# Redesigning a minibinder against a bacterial PqqD family protein

Target, a bacterial PqqD family protein: MKRRKKSKREDIIAEWLQLYPIREFDSETDENGRVVVIVPRQENWLFRKILPKPNLPAGRVKLDEVGSFVWQCCDGEHTVANISKLLDEKFAERVKPADERTVVFLQQMYKEQFIKVYISRDNPPTVSE

Starting minibinder: MNEYERIIAEVLYYIDKDPNKAVDIMKKEGVVSKKEKKAIKKAIKNGEDPREIIMLYLMGFSYIPFP

All structures and changes in binding described here are computational predictions, not experimental observations.

## Round 1: I8P and I64K

Replacing binder residues I8 and I64 with proline and lysine was predicted to be very harmful, and no reliable complex emerged. I8, in the first helix, had rested on target W45, while I64, in the C-terminal loop, had packed against target V61, M109 and F114. Proline disrupts helices and lysine brings charge to a hydrophobic patch, so either could have been responsible.

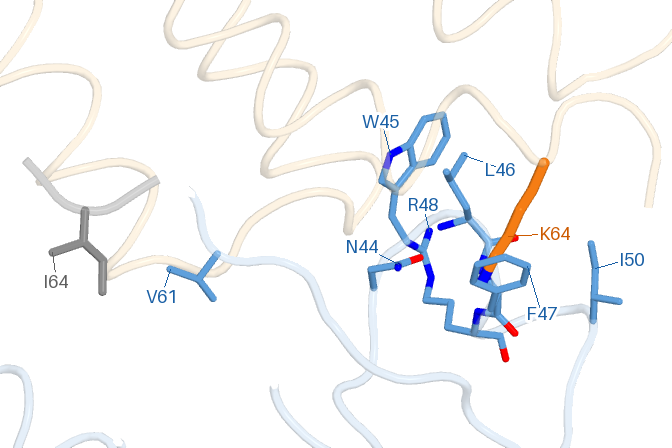
I64K laid onto the earlier pose near target W45 and V61, with the old side chain gray, the new one orange and target residues blue. Here and below, any dashes link polar atoms that lie close in one sampled model; some don't hold up in repeat predictions, and the text doesn't count them.

## Round 2: V32I, K42E and S62G

This variant underperformed the incumbent, still the starting design, by a wide margin in silico and had no dependable pose. Binder V32 and K42 had made no steady target contact, but S62, in the binder's strand, had formed backbone hydrogen bonds with target R60 and K62 and touched V61. Glycine can make those bonds too, but its flexibility may have loosened the strand.

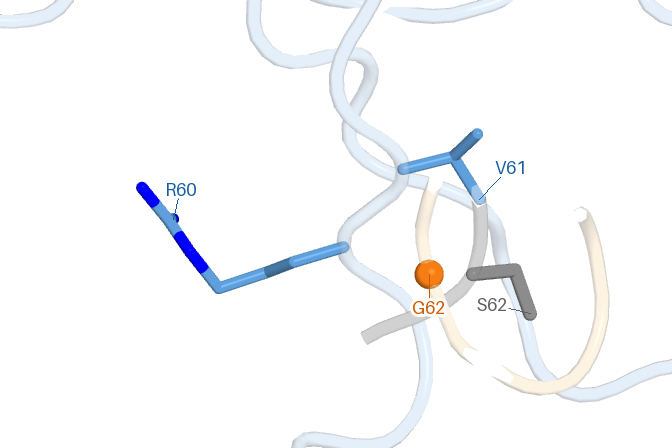
S62G beside target R60 and V61.

## Round 3: E29K, G30E and F61M

Predicted affinity decreased sharply with these replacements, leaving the binder's placement uncertain. Binder E29 had no lasting contact, the loop residue G30 had hydrogen-bonded through its backbone to target R48, and F61, in the strand, had lain against target V36 and R60. A charge reversal, a stiffer loop and a lost aromatic ring came together, so the cause remained open.

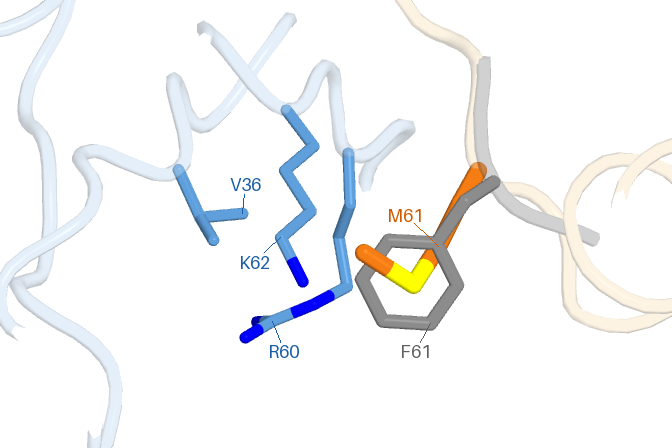
F61M with target V36, R60 and K62.

## Round 4: F61M and I64Y

Together, F61M and I64Y were predicted to be harmless but no improvement, so the incumbent stayed. Binder M61 leaned on target K62 instead of V36 and R60. Y64 kept isoleucine's hydrophobic contacts and backbone bonding and added a hydrogen bond to target E112, as suits a ring with a polar tip.

The pose shifted: binder Y4 and I7 left target W45, while binder E3 formed salt bridges with target R34 and K62. Gains and losses may have cancelled. Methionine was evidently tolerable at position 61, at least in this combination.

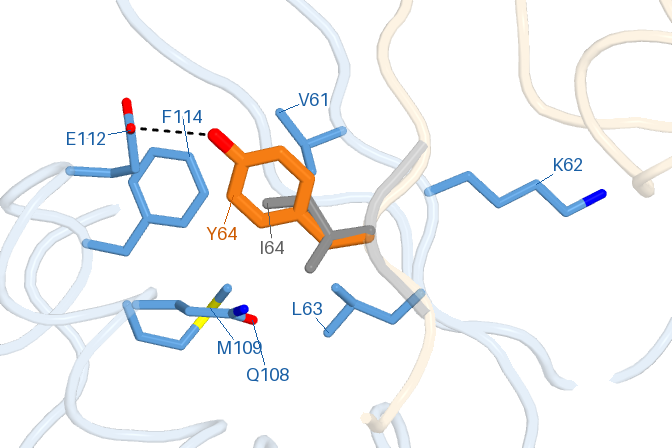
I64Y among target V61, M109, E112 and F114.

## Round 5: I7V and L58A

With I7V and L58A, the design was expected to be a much weaker binder, and it could not be placed reliably. Both positions had engaged target W45, I7 through packing and L58, in the fourth helix, through a backbone hydrogen bond. Alanine retains that backbone, so the smaller side chains may instead have disturbed packing at the interface or within the binder.

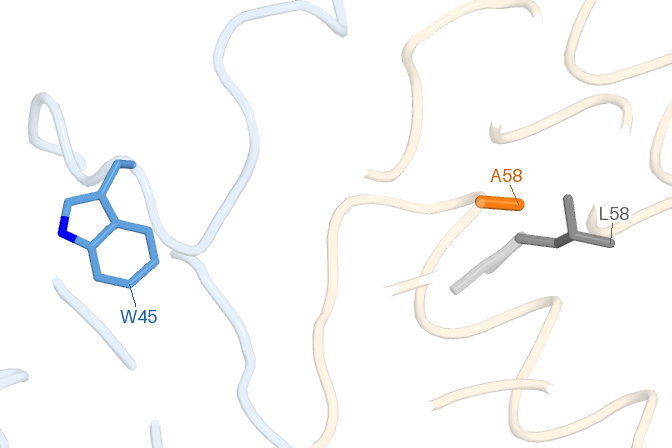
L58A next to target W45.

## Round 6: E3W and S62G

The pairing of E3W and S62G was predicted to be strongly harmful and yielded no trustworthy pose. Tryptophan could not reproduce the salt bridge from binder E3 to target K49. Glycine again replaced the strand's serine, which strengthened the suspicion from round 2 without isolating it.

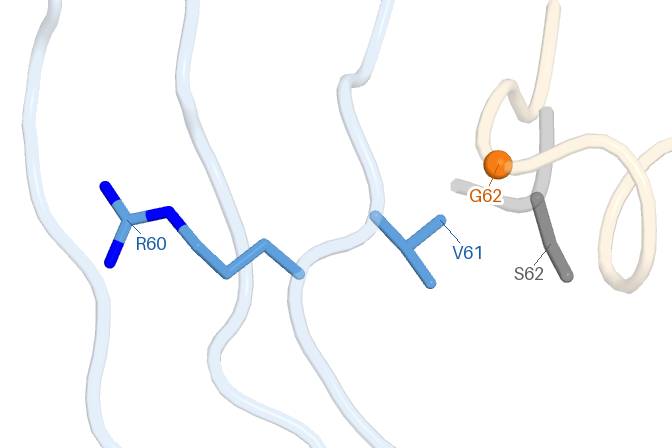
S62G alongside target R60 and V61.

## Round 7: I7V, I8S and F66L

A large decrease in predicted affinity followed these replacements, with no settled binding mode. Binder I7 and I8 had both packed on target W45. F66, near the C terminus, had occupied a pocket lined by target V66, L87, V95, R101, T102 and F105. Every replacement reduced nonpolar surface, plausibly weakening both areas at once.

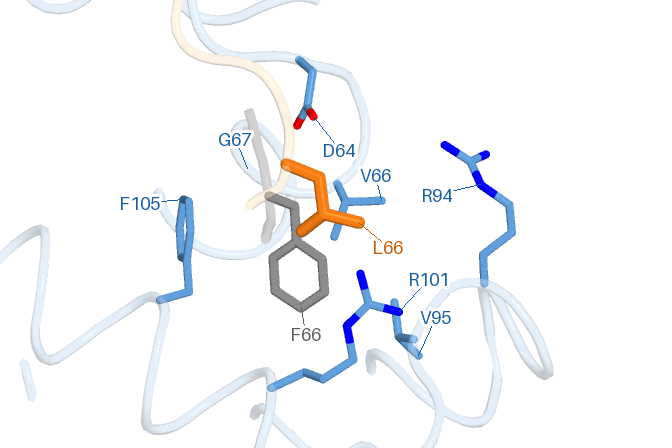
F66L near target V66, V95, R101 and F105.

## Round 8: V31M, L58Y and F66L

In silico, this combination severely underperformed the incumbent and gave no credible complex. Binder V31 and L58 had both contacted target W45, and their larger replacements may have crowded it. Leucine at position 66 remained hydrophobic but lacked phenylalanine's broad, flat face, so it may have filled the pocket less well.

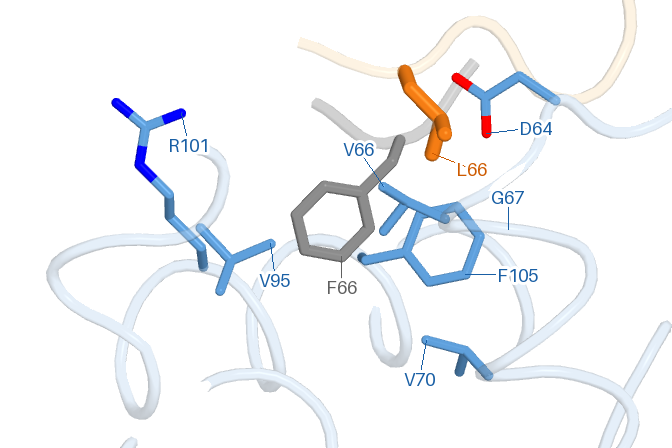
F66L with target V66, V70, V95 and F105.

## Round 9: G30L, F61Y and P67Q

The design carrying G30L, F61Y and P67Q was expected to bind far more weakly, and its pose was unresolved. Besides altering the loop at target R48 and the ring at target V36 and R60, it lost the terminal proline. Binder P67 had packed on target V104 and F105 and hydrogen-bonded through its backbone to R101. A flexible, polar glutamine was probably a poor substitute on that nonpolar surface.

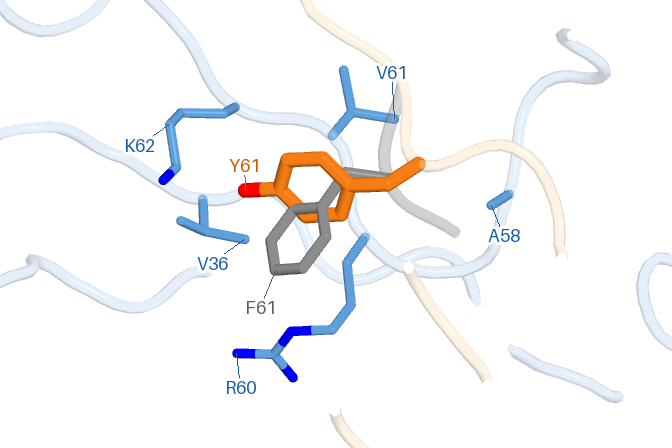
F61Y near target V36, R60 and K62.

## Round 10: L58I and F61Q

Predicted affinity decreased with L58I and F61Q. Binder I58 lacked leucine's backbone hydrogen bond to target W45, and Q61 only grazed target R60 and K62, where phenylalanine had packed on V36 and R60. The neighbouring binder S62 also lost contact with target V61. Since methionine had been tolerated in round 4, position 61 may have needed nonpolar bulk more than a ring as such.

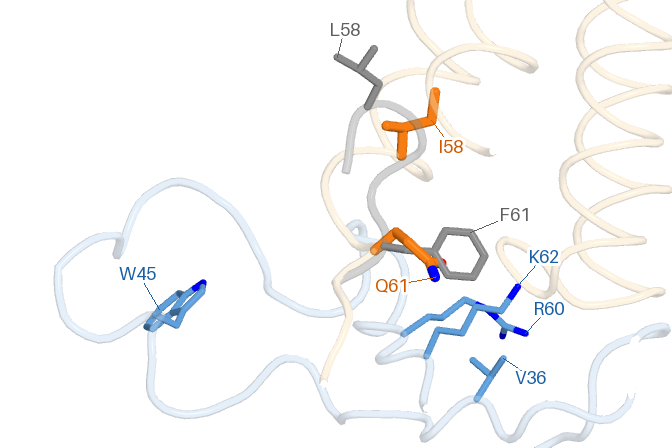
F61Q and L58I with target V36, W45, R60 and K62.

## Round 11: L56K, F61Y and F66R

These replacements were predicted to be harmful, though a pose remained. Binder position 56 moved from target K62 to target L56 and P57, and Y61 packed on target R60 and K62. R66 kept the backbone hydrogen bond to target D64 but lay against that residue, leaving the hydrophobic pocket. The pose shifted with the same side effects as in round 4, so the vacated pocket was a plausible source of the loss.

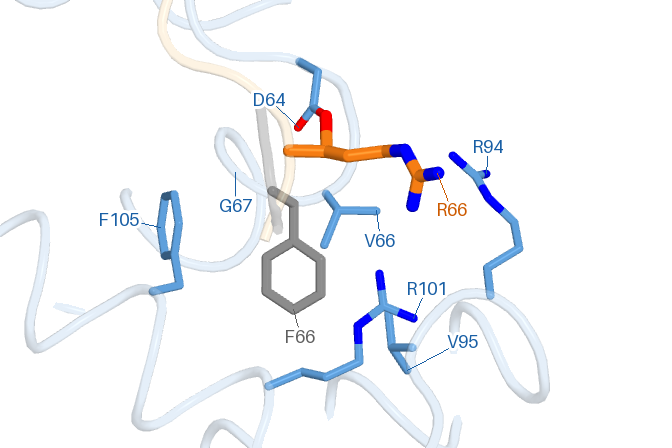
F66R near target D64, V66, V95 and F105.

## Round 12: G30Y, K35E and Y63N

With G30Y, K35E and Y63N, the design was expected to be a much stronger binder, and it became the incumbent. Binder Y30 packed on target E28, D30 and V36, and its backbone bonded to target R60 instead of R48. Position 35, in the third helix, lost a faint contact with target E112. In the strand, N63 still touched target K62 but no longer packed on D64 as tyrosine had.

The pose shifted, taking binder Y4, I7 and V31 off target W45. Binder E3 gained a salt bridge to target R34 and packing on K62, although it also approached the like-charged target D30. This round alone could not assign the credit.

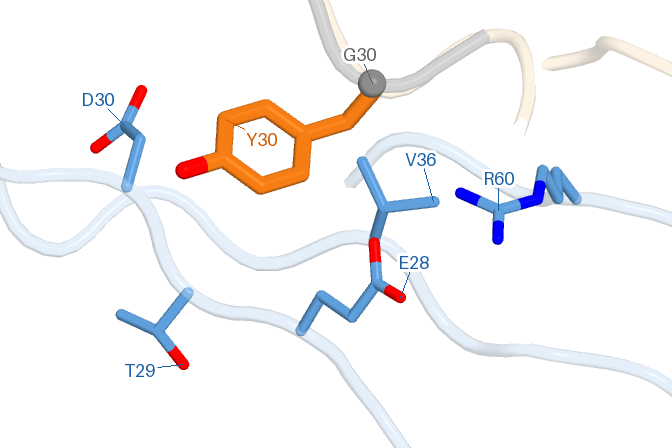
G30Y, with the old binder laid onto the new pose, near target E28, D30, V36 and R60.

## Round 13: Y57F and P67N

Against the new incumbent, Y57F with P67N underperformed badly in silico and produced no reliable pose. Binder Y57, in the fourth helix, had packed on target P57, and phenylalanine preserved its ring. Asparagine was the more drastic change, removing the proline that covered target V104 and F105. The result echoed round 9, again without isolating position 67.

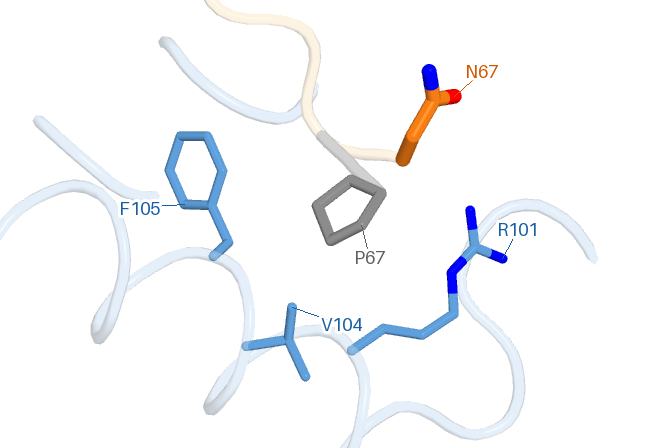
P67N beside target R101, V104 and F105.

## Round 14: E36W, L56V and F61W

Predicted affinity fell steeply with this set, and the binder adopted a different pose. Binder position 36 lost contact with target P57, and position 56 moved from target F47 and I50 to V61. W61 left target R60 and K62 for the pocket that binder F66 had occupied. That pocket could evidently accept another aromatic ring, but filling it this way probably sacrificed the original strand alignment.

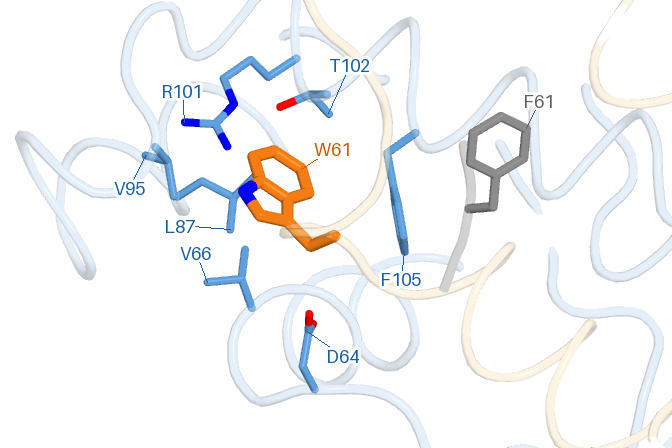
F61W, with the old binder laid onto the new pose, among target V66, L87, V95 and F105.

## Round 15: Y30G and E35K

Reverting positions 30 and 35 was predicted to be essentially neutral, and the incumbent was retained. Binder G30 lost the tyrosine's packing but kept the backbone bond to target R60, while position 35 had no steady contact either way. Binder E29 gained a salt bridge and a backbone hydrogen bond to target K62, and binder V31 a backbone bond to R60.

This variant differed from the start only by Y63N, so that replacement was sufficient for roughly the whole predicted gain of round 12. A smaller side chain beside target K62 and D64 may have let the binder settle better, but the contacts did not establish why.

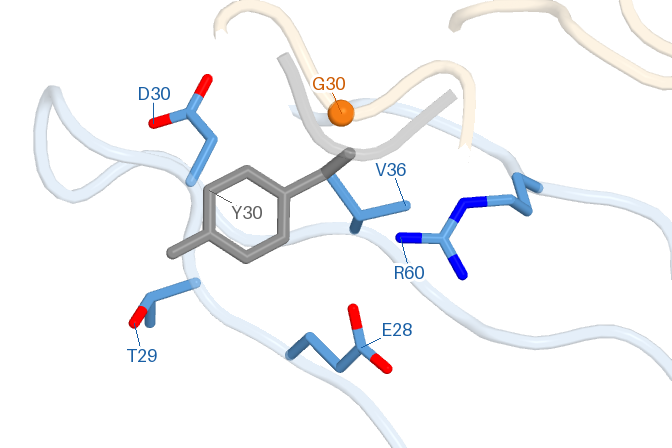
Y30G near target E28, D30, V36 and R60.

## Round 16: A39E and G60H

A39E with G60H was predicted to be helpful, and both were carried forward in a new incumbent. Binder position 39, in the third helix, made no steady contact before or after. At the end of the fourth helix, H60 kept glycine's backbone bond to target R60 and added packing on target P57, a natural partner for a flat ring. Binder E36 also gained a salt bridge to target R60. The histidine offered the more direct explanation, but the added negative charge may have contributed.

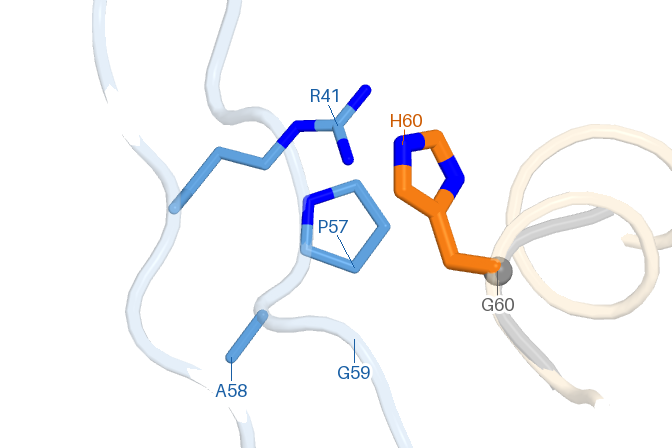
G60H with target R41, P57, A58 and G59.

## Round 17: Y30D, V31Y and V32A

This rewritten loop was expected to make a far weaker binder, and no dependable complex was found. Binder V31 and V32 had only brushed target R60, while Y30 had packed on target E28, D30 and V36. Because glycine had been tolerated at position 30, lost packing alone was an unlikely cause. Aspartate may have been repelled by the acidic target residues, or replacing the valines may have distorted the loop.

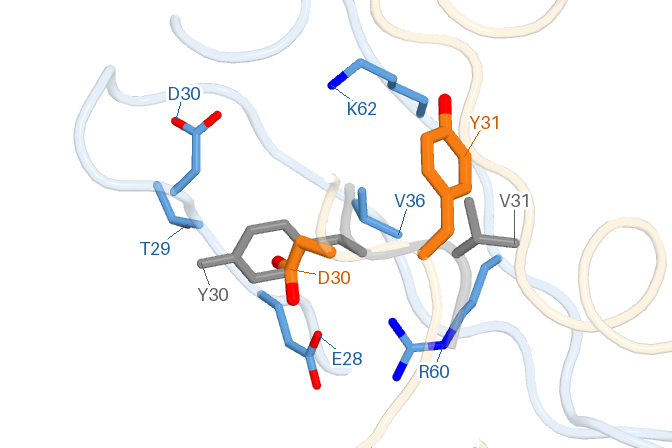
Y30D and V31Y laid onto the earlier pose near target E28, D30, V36 and R60.

## Round 18: E3Q, Y57M and F66Y

Predicted affinity decreased greatly with these replacements, and the pose became uncertain. Binder E3 had lain against target K62 and lost its complementary charge, while Y57 lost the ring that had met target P57. Tyrosine at position 66 added a hydroxyl, which could be costly to bury in a mostly nonpolar pocket.

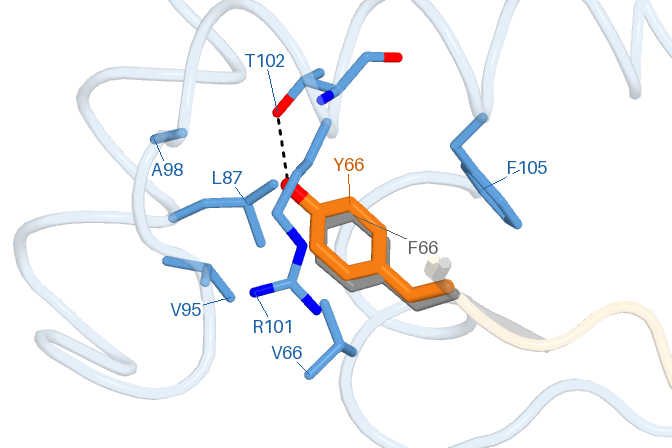
F66Y among target V66, L87, V95 and F105.

## Round 19: V31I, S33E and F66Q

The variant with V31I, S33E and F66Q was predicted to be far weaker than the incumbent and lacked a reliable pose. Binder V31 and S33 had made only glancing contact with target R60. Replacing F66 with a polar amide was the likelier problem, given its extensive hydrophobic packing.

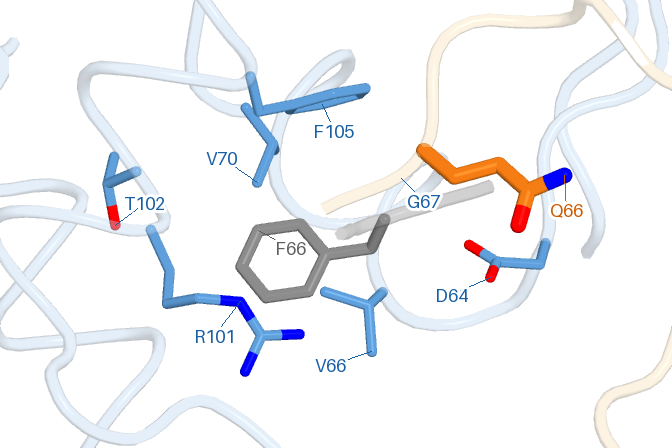
F66Q near target V66, V70, R101 and F105.

## The final design

The best design came from round 16 and carried G30Y, K35E, A39E, G60H and Y63N. It was expected to be a much stronger binder than the start, and its interface was modelled with confidence.

Final minibinder: MNEYERIIAEVLYYIDKDPNKAVDIMKKEYVVSKEEKKEIKKAIKNGEDPREIIMLYLMHFSNIPFP

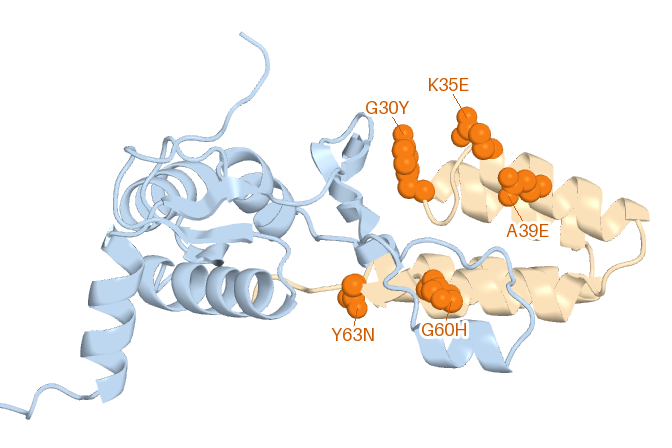
The final complex, with the target pale blue, the binder pale orange and side chains that differ from the start as orange spheres.

## What this target wants from a binder

The predictions favored a short strand paired with the target's backbone at R60 and K62, followed by a hydrophobic tail. In the strand, that meant nonpolar bulk at binder position 61, serine at 62 and asparagine rather than tyrosine at 63, the best-supported improvement. In the tail, binder I64 covered target V61, M109 and F114, with tyrosine also tolerated in one combination. F66 filled the pocket around target V66, L87, V95 and F105, and P67 covered target V104 and F105. Every variant that replaced F66 or P67 was predicted to be weaker, although each carried other replacements.

Around this core, the predictions favored a design with rings at binder positions 57 and 60 against target P57, and an acidic residue at 36 paired with target R60. The tyrosine at 30 and the early packing on target W45 appeared dispensable. The changes to avoid, judged from combined replacements, were glycine at binder position 62, lysine at 64, smaller or more polar residues at 66, polar residues at 67, and acidic residues at 30 facing target E28 and D30.